The surface that this nanobody covered on its target, a DUF4440 domain-containing protein from the Chryseobacterium group, combined a hydrophobic pocket with a rim bearing a tryptophan and several charged side chains. Every structure and binding effect described here was computed, and none was measured.

Target sequence: MGSIKLLDAYLQDNDEKIVDILQPDVSFGHSNGWIQSFEDFKKDFSSKKVTYREIQQTELSEIKKYKNTVSIRRKIKVSGTYKNQDFEMKLALLEIWIRKNAVWKLWSRQSVEIKP

Starting binder sequence: EVQLVESGGGLVQPGRSLTLSCAASGFTVSDYYMGWYRQAPGKQRELVALISSASIYYADSVKGRFTISRDNAKNSIYLQMNSLRPEDTALYYCAKFEVFPFLPLRDEYNYWGQGTQVTVSS

Predicted starting complex, target first:
Amino acid sequence: MGSIKLLDAYLQDNDEKIVDILQPDVSFGHSNGWIQSFEDFKKDFSSKKVTYREIQQTELSEIKKYKNTVSIRRKIKVSGTYKNQDFEMKLALLEIWIRKNAVWKLWSRQSVEIKP
Amino acid sequence: EVQLVESGGGLVQPGRSLTLSCAASGFTVSDYYMGWYRQAPGKQRELVALISSASIYYADSVKGRFTISRDNAKNSIYLQMNSLRPEDTALYYCAKFEVFPFLPLRDEYNYWGQGTQVTVSS
């Protein structure tokens, strides 16, 4: 999936083109149960509060396709800075991608931090 | 310097209402994601409601019964709790969140109040 590489690359570069590979009704699930909307995401991303140094896919655990829908389970390692402090996270992700008009866009993402 | 002070808890009968308040100092509530968590005895803390500049979120268990609001003049947020049930019994916390795009929330970046107890019992 070339779009997964674009997603991670746009995050790493703080590239506003990231909105072009998101559905207008995309949602992001958090560990506390909050479902973050596309509008909230756009404001957060534009704030530039986080600088991502590296996003590395460490595992591609599962890909399931049904018609124009793909479900992906993968693990990533993320490093960067927030308010001048370094951070590192390992994440397990579930991502749902849909194809519309020959374009694959992210429709839903659930993230869970893998702690040591 | 950042402080969150919850108030408005108490003992009430099922079906009644309570309003919780959270007074903030050291920051402006409208600039951040703010929310209410609750923790019942022996249970994990759970998000109840969250308010941002763009949207409001409610947990499924409280939709239609609870309303979160913000008063910028008082630098405060509120939780109006209607049609209370015994399962709403919990310690309710006000929280200030930091949100990272595409990353899960990290509790160590949040600020928490001390909580206010809500008990729903006959």

Residues are numbered sequentially along each chain, without an antibody scheme. At the start, binder residues 100 to 104 of CDR3 occupied the pocket, while CDR1, CDR2 and part of the framework met the rim around target Trp34, Asp40 and Asp44. Each design changed the binder of the reference, meaning the best design so far, and was compared with it.

The first design, Tyr33Phe with Phe100Thr, was predicted to destabilize the complex greatly. Binder Tyr33 in CDR1 had rested on target Trp34 and hydrogen-bonded to Asp44, while binder Phe100 had touched target Val50, Tyr82 and Met89. The changes removed a hydroxyl and a large nonpolar ring, but no reliable pose emerged to show the consequences.

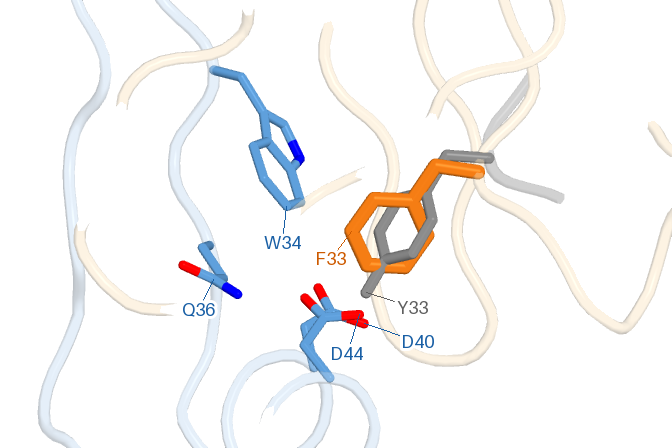
Tyr33Phe, with the old side chain gray, the new one orange, and target Trp34, Gln36, Asp40 and Asp44 blue. Here and below, any dashes link polar atoms that lie close in one sampled model; a bond that most other predictions lack is treated as absent in the text.

Phe100Asn alone was predicted to destabilize the complex. The binder could not be placed with confidence, but a small polar amide was probably a poor substitute for a ring against target Val50, Tyr82 and Met89.

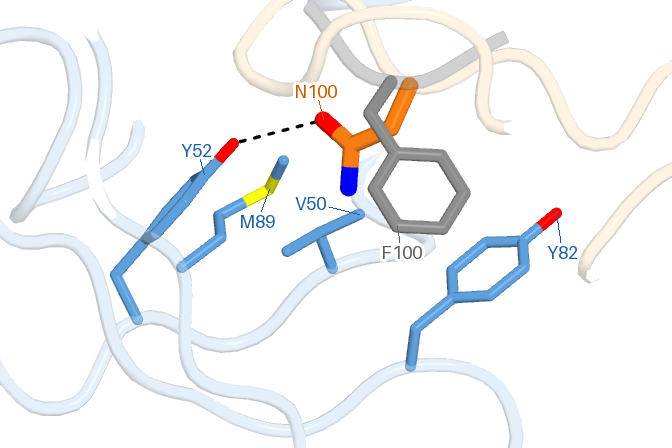
Phe100Asn beside target Val50, Tyr52, Tyr82 and Met89.

For Leu50Tyr with Phe102His, the prediction was a large destabilization. Binder Leu50 in CDR2 had leaned on target Trp34, and binder Phe102 had reached among target Leu7, Leu11, Ile18, Phe28 and Phe41. The new pose was uncertain; burying a polar histidine, crowding the tryptophan or both could have been responsible.

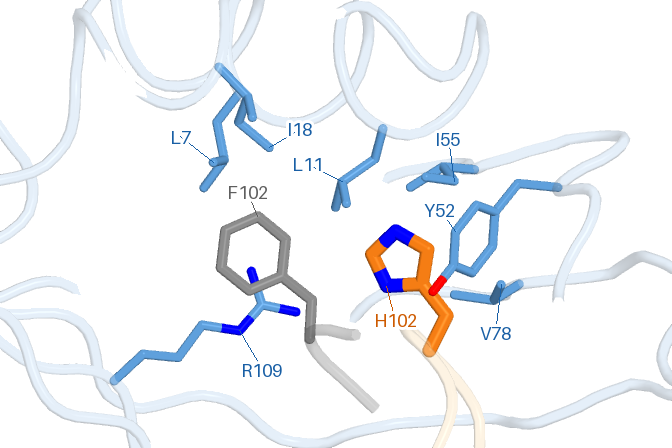
Phe102His laid onto the reference pose, near target Leu7, Leu11, Ile18 and Arg109.

Pairing Phe97Tyr with Arg106Asn, both in CDR3, was predicted to destabilize the complex. Binder Phe97 had only grazed target Asn32, whereas binder Arg106 had formed a salt bridge with target Glu113, hydrogen-bonded to the Glu88 backbone and lain against Met89. The arginine had more to lose, though without a dependable pose neither change could be blamed.

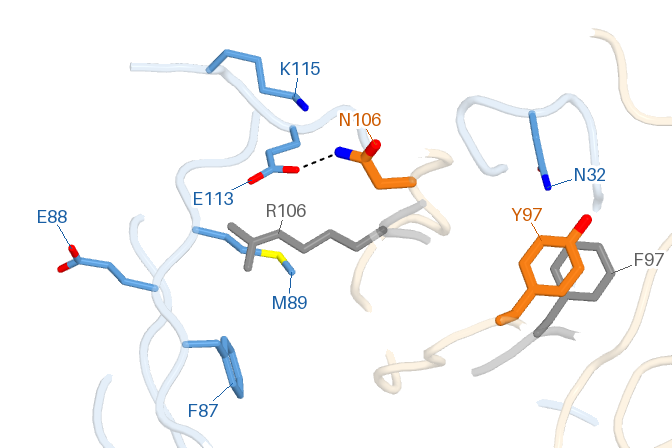
Arg106Asn and Phe97Tyr with target Asn32, Glu88, Met89 and Glu113.

Tyr57Gln with Arg106Ala also destabilized the modelled complex. Binder Tyr57 in CDR2 had covered target Gly33 and Trp34 and hydrogen-bonded to the Gly33 backbone. The new contacts were unresolved, but the design gave up both that ring and the charge facing target Glu113.

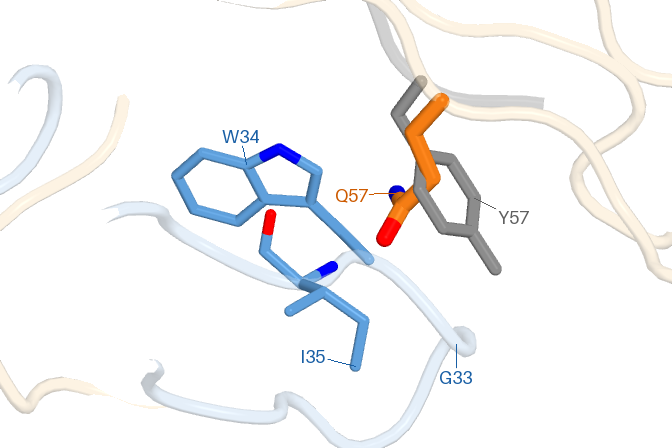
Tyr57Gln against target Gly33, Trp34 and Ile35.

Arg106Lys left predicted stability about the same, and the reference was retained. Lysine kept the salt bridge to target Glu113 and the contact with Met89. The bond to the target Glu88 backbone disappeared, as did the contact of binder Pro104 with target Glu113, suggesting that a positive charge on a long side chain mattered more than either.

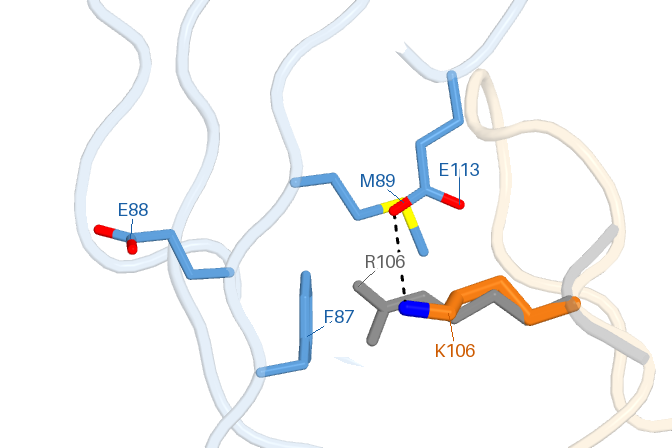
Arg106Lys near target Phe87, Glu88, Met89 and Glu113.

Together, Tyr57Ile and Val99Asp were predicted to destabilize the complex severely. Binder Val99 in CDR3 had sat against target Trp34 and Asp44, so an aspartate there could have brought two negative charges together. Isoleucine also removed the ring over target Gly33, and no trustworthy pose was available to separate these effects.

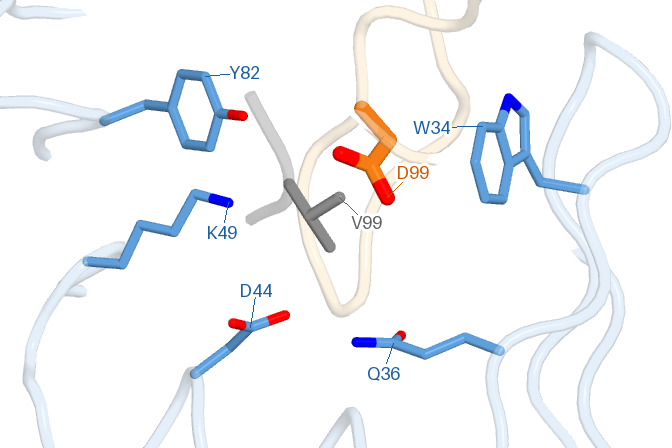
Val99Asp among target Trp34, Asp44, Lys49 and Tyr82.

Phe100Thr by itself was predicted to destabilize the complex. Its pose was uncertain, but like asparagine, threonine offered less nonpolar surface to target Val50, Tyr82 and Met89. The loss was milder than in the first design, implying that Tyr33Phe had added harm there.

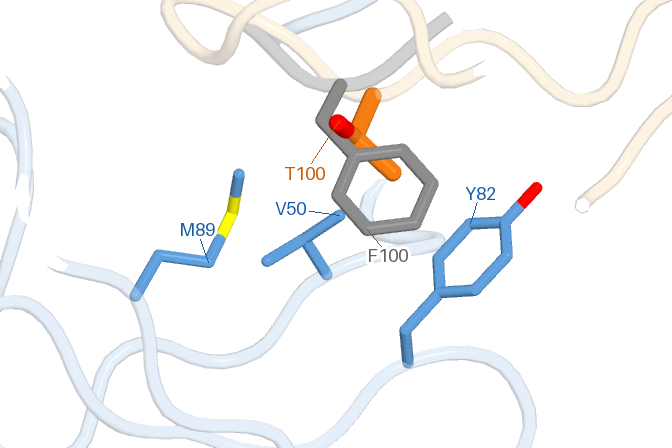
Phe100Thr facing target Val50, Tyr82 and Met89.

With Leu103Val and Leu105Thr, predicted stability was essentially unchanged, and neither was kept. Binder residue 103 traded target Tyr52, Val78 and Phe87 for Leu91, retaining Met89 and its backbone bond to His30. Binder Thr105 stayed on target Trp34 and added packing and a backbone bond with His30, so gains may have offset losses.

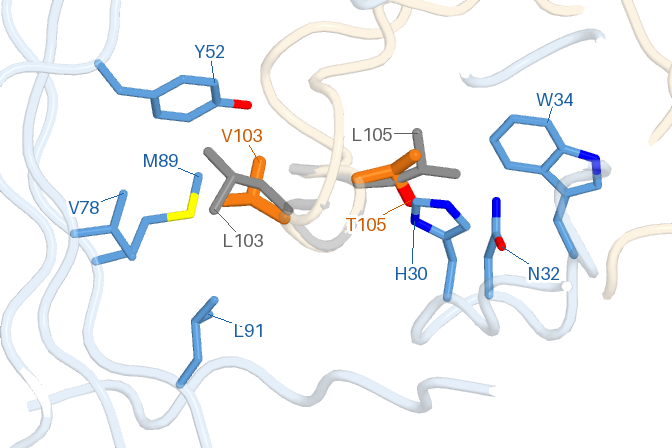
Leu103Val and Leu105Thr with target His30, Trp34, Met89 and Leu91.

Ala54Ser with Phe97Gln was predicted to stabilize the complex, and this design became the reference. In CDR2, binder Ala54 had scarcely reached target Glu39 and Asp40; serine touched the former and hydrogen-bonded to the latter. Binder Gln97 made no steady target contact. Elsewhere, binder Val99 gained a backbone bond to target Lys49, and binder Pro104 met target Met89. A hydroxyl suits an acidic rim, although neither change was tested alone.

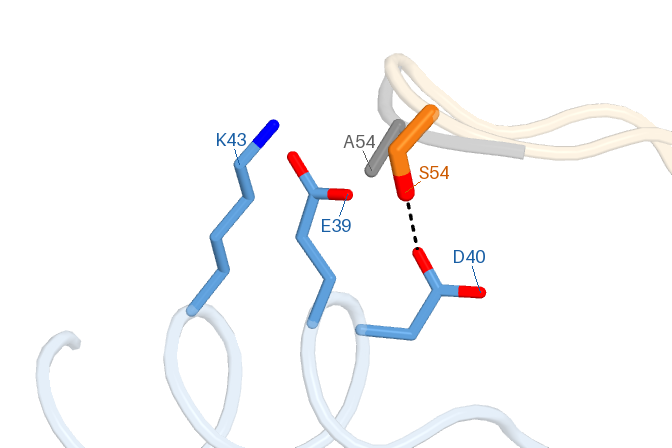
Ala54Ser beside target Glu39, Asp40 and Lys43.

A large destabilization was predicted for Leu50Asp. The model gave no convincing pose, but the change replaced a nonpolar partner of target Trp34 with a carboxylate, which was probably costly to withdraw from water.

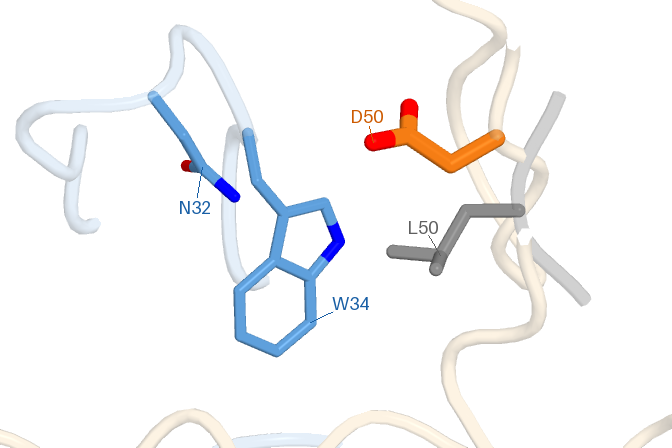
Leu50Asp next to target Asn32 and Trp34.

Phe102Tyr with Arg106Lys was predicted to destabilize the complex. Binder Tyr102 touched target Leu11 and hydrogen-bonded to Arg109 but lost Leu7, Ile18, Phe28 and Phe41. Because Arg106Lys had been neutral earlier, a poorly accommodated hydroxyl seemed the likelier cause, though this time the lysine also lacked its salt bridge to target Glu113.

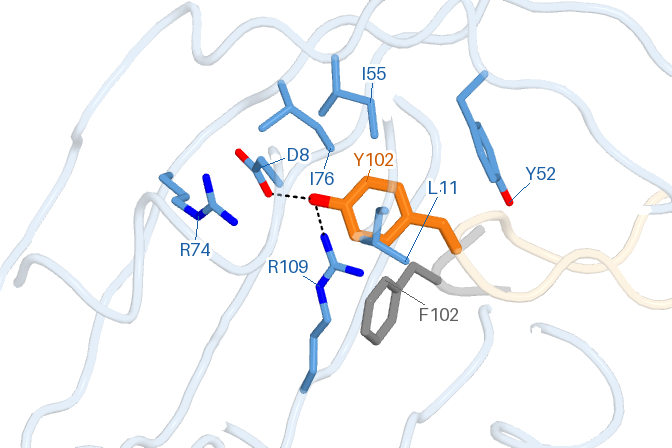
Phe102Tyr among target Asp8, Leu11, Tyr52 and Arg109.

Combining Ser54Asn and Arg106Gly destabilized the computed complex. The design replaced the serine bonded to target Asp40 and removed the side chain that had reached target Glu88, Met89 and Glu113. Either loss could have mattered, and the binder's placement was too doubtful to say more.

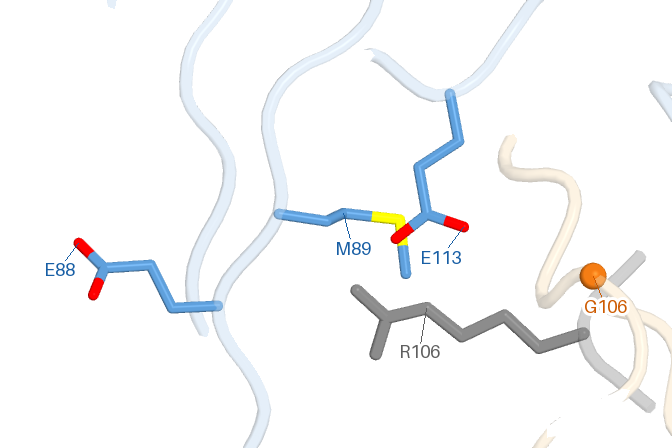
Arg106Gly with target Glu88, Met89 and Glu113.

Tyr57Phe with Phe100Leu was predicted to stabilize the complex greatly, and both changes passed into the reference. Binder Phe57 gave up the hydrogen bond to target Gly33 but kept its packing and added Ile35. Binder Leu100 held target Val50 and Tyr82 while exchanging Met89 for Phe87, and binder Pro104 also left Met89. A better nonpolar fit was plausible, but these modest shifts did not fully explain so large a gain or reveal which change supplied it.

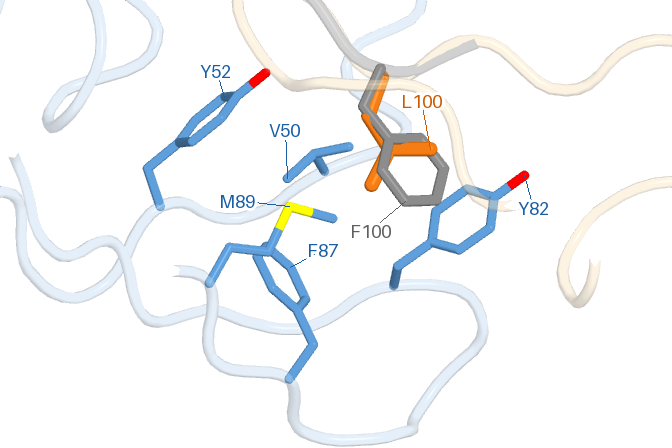
Phe100Leu amid target Val50, Tyr82, Phe87 and Met89.

Phe57Tyr, a reversion, together with Leu100Ile was predicted to destabilize the complex. Tyrosine recovered the bond to target Gly33 and lost Ile35, while isoleucine touched target Tyr52 in place of Phe87. Despite some new packing elsewhere, hydrogen bonds vanished between binder Tyr33 and the target Asp40 backbone, and between the binder Val99 backbone and target Lys49. The hydroxyl or the altered branching may have shifted neighboring residues.

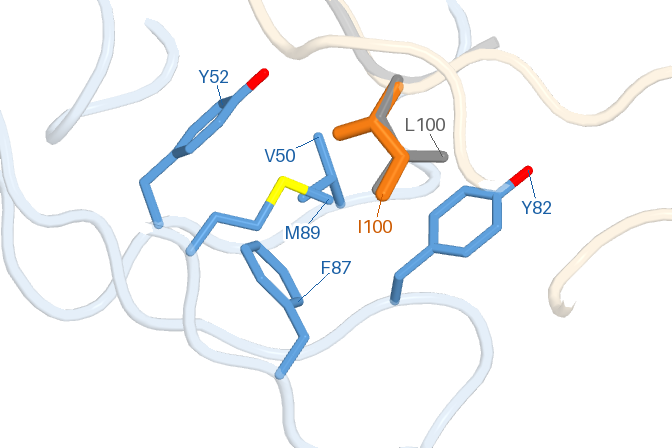
Leu100Ile with target Val50, Tyr52, Tyr82 and Phe87.

The prediction for Tyr33Arg with Leu105Lys was strong destabilization. Both original side chains had rested on target Trp34, and the tyrosine had also hydrogen-bonded to target Gln36, Asp40 and Asp44. No reliable pose resulted, but flexible charged chains presumably covered the tryptophan poorly, even with acids nearby.

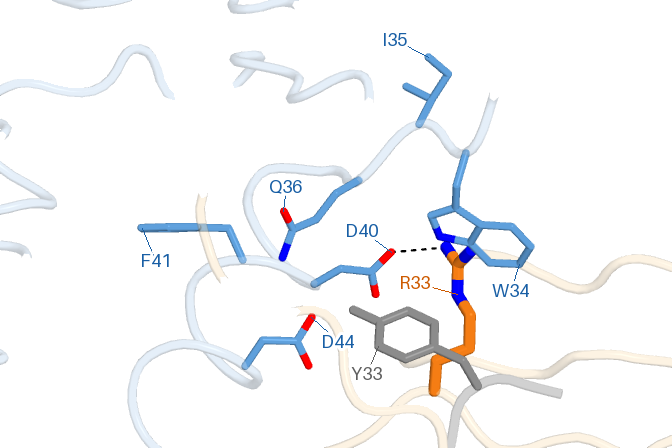
Tyr33Arg near target Trp34, Gln36, Asp40 and Asp44.

Leu100Phe with Pro104Arg was predicted to destabilize the complex sharply. Binder Phe100 gained target Met89 but lost Val50. Binder Arg104 formed a salt bridge with target Glu113, yet left Leu91 and approached the positive Lys115. Binder Tyr33, Val99 and Phe102 each lost a backbone-mediated hydrogen bond. Removing proline may have loosened the loop, although the reversion at position 100 could also have contributed.

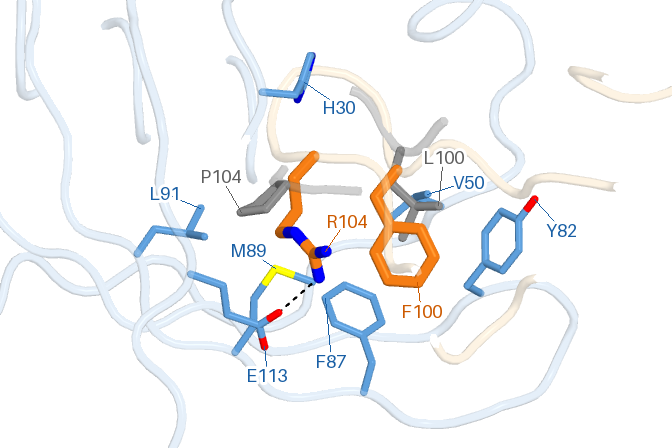
Pro104Arg and Leu100Phe with target Val50, Tyr82, Met89, Leu91 and Glu113.

Tyr33His was predicted to stabilize the complex and joined the reference. Histidine preserved the packing against target Trp34, Asp40 and Asp44 and the hydrogen bond to Asp44, while dropping those to Gln36 and Asp40. Binder Glu98 gained a salt bridge to target Lys49 and packing with Lys49 and Tyr82, although binder Leu100 lost target Phe87. A smaller ring that could still hydrogen-bond may have let the neighboring loop settle more favorably.

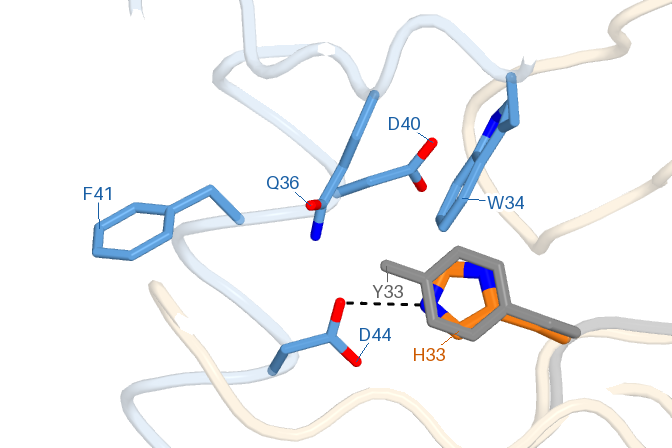
Tyr33His beside target Trp34, Gln36, Asp40 and Asp44.

Phe102Glu greatly destabilized the modelled complex. Glutamate formed a salt bridge with target Arg109 but lost the backbone bond to it, along with contacts to target Leu7 and Ile18. Binder Pro101 also parted from target Phe41. The ion pair apparently could not repay the cost of placing a charge in a hydrophobic pocket.

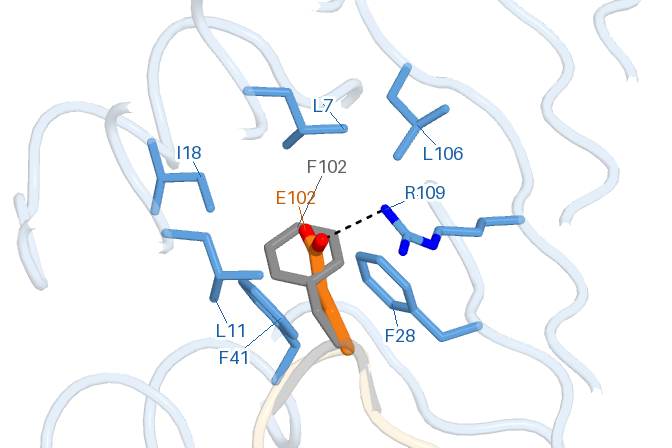
Phe102Glu among target Leu7, Leu11, Ile18, Phe28, Phe41 and Arg109.

The best design overall carried Tyr33His, Ala54Ser, Tyr57Phe, Phe97Gln and Phe100Leu, and was predicted to form a far more stable complex than the starting binder.

Final binder sequence: EVQLVESGGGLVQPGRSLTLSCAASGFTVSDYHMGWYRQAPGKQRELVALISSSSIFYADSVKGRFTISRDNAKNSIYLQMNSLRPEDTALYYCAKQEVLPFLPLRDEYNYWGQGTQVTVSS

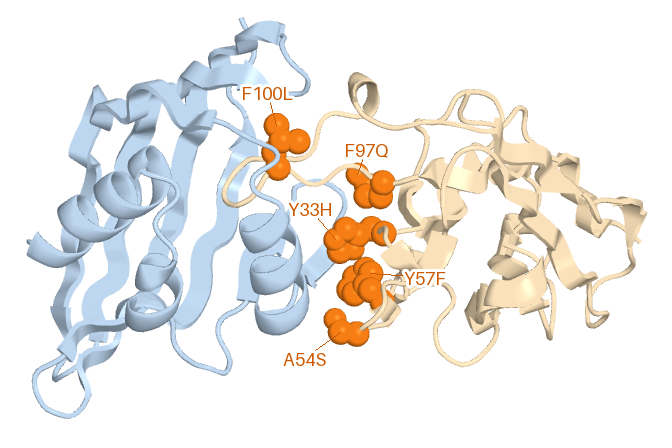
The whole final complex, with the target pale blue, the binder pale orange and side chains that differ from the start as orange spheres.

The predictions favored a binder that filled this target's pocket with a nonpolar CDR3: phenylalanine at 102, leucine at 100, and the prolines retained at 101 and 104, though 101 was never varied. Binder positions 103 and 105 tolerated a pair of smaller residues, while 106 appeared to suit a long positive side chain facing target Glu113.

Around target Trp34, they favored nonpolar cover from binder Leu50, Phe57 and Val99, plus a hydrogen-bonding ring at 33, preferably histidine, to reach target Asp44. Serine at binder position 54, introduced alongside glutamine at 97, supplied a hydroxyl for target Asp40. Several of these preferences rested on paired changes. The predictions argued against small polar residues at binder position 100, added polarity at 102, and charges against the tryptophan or within the pocket, even where a new salt bridge could form.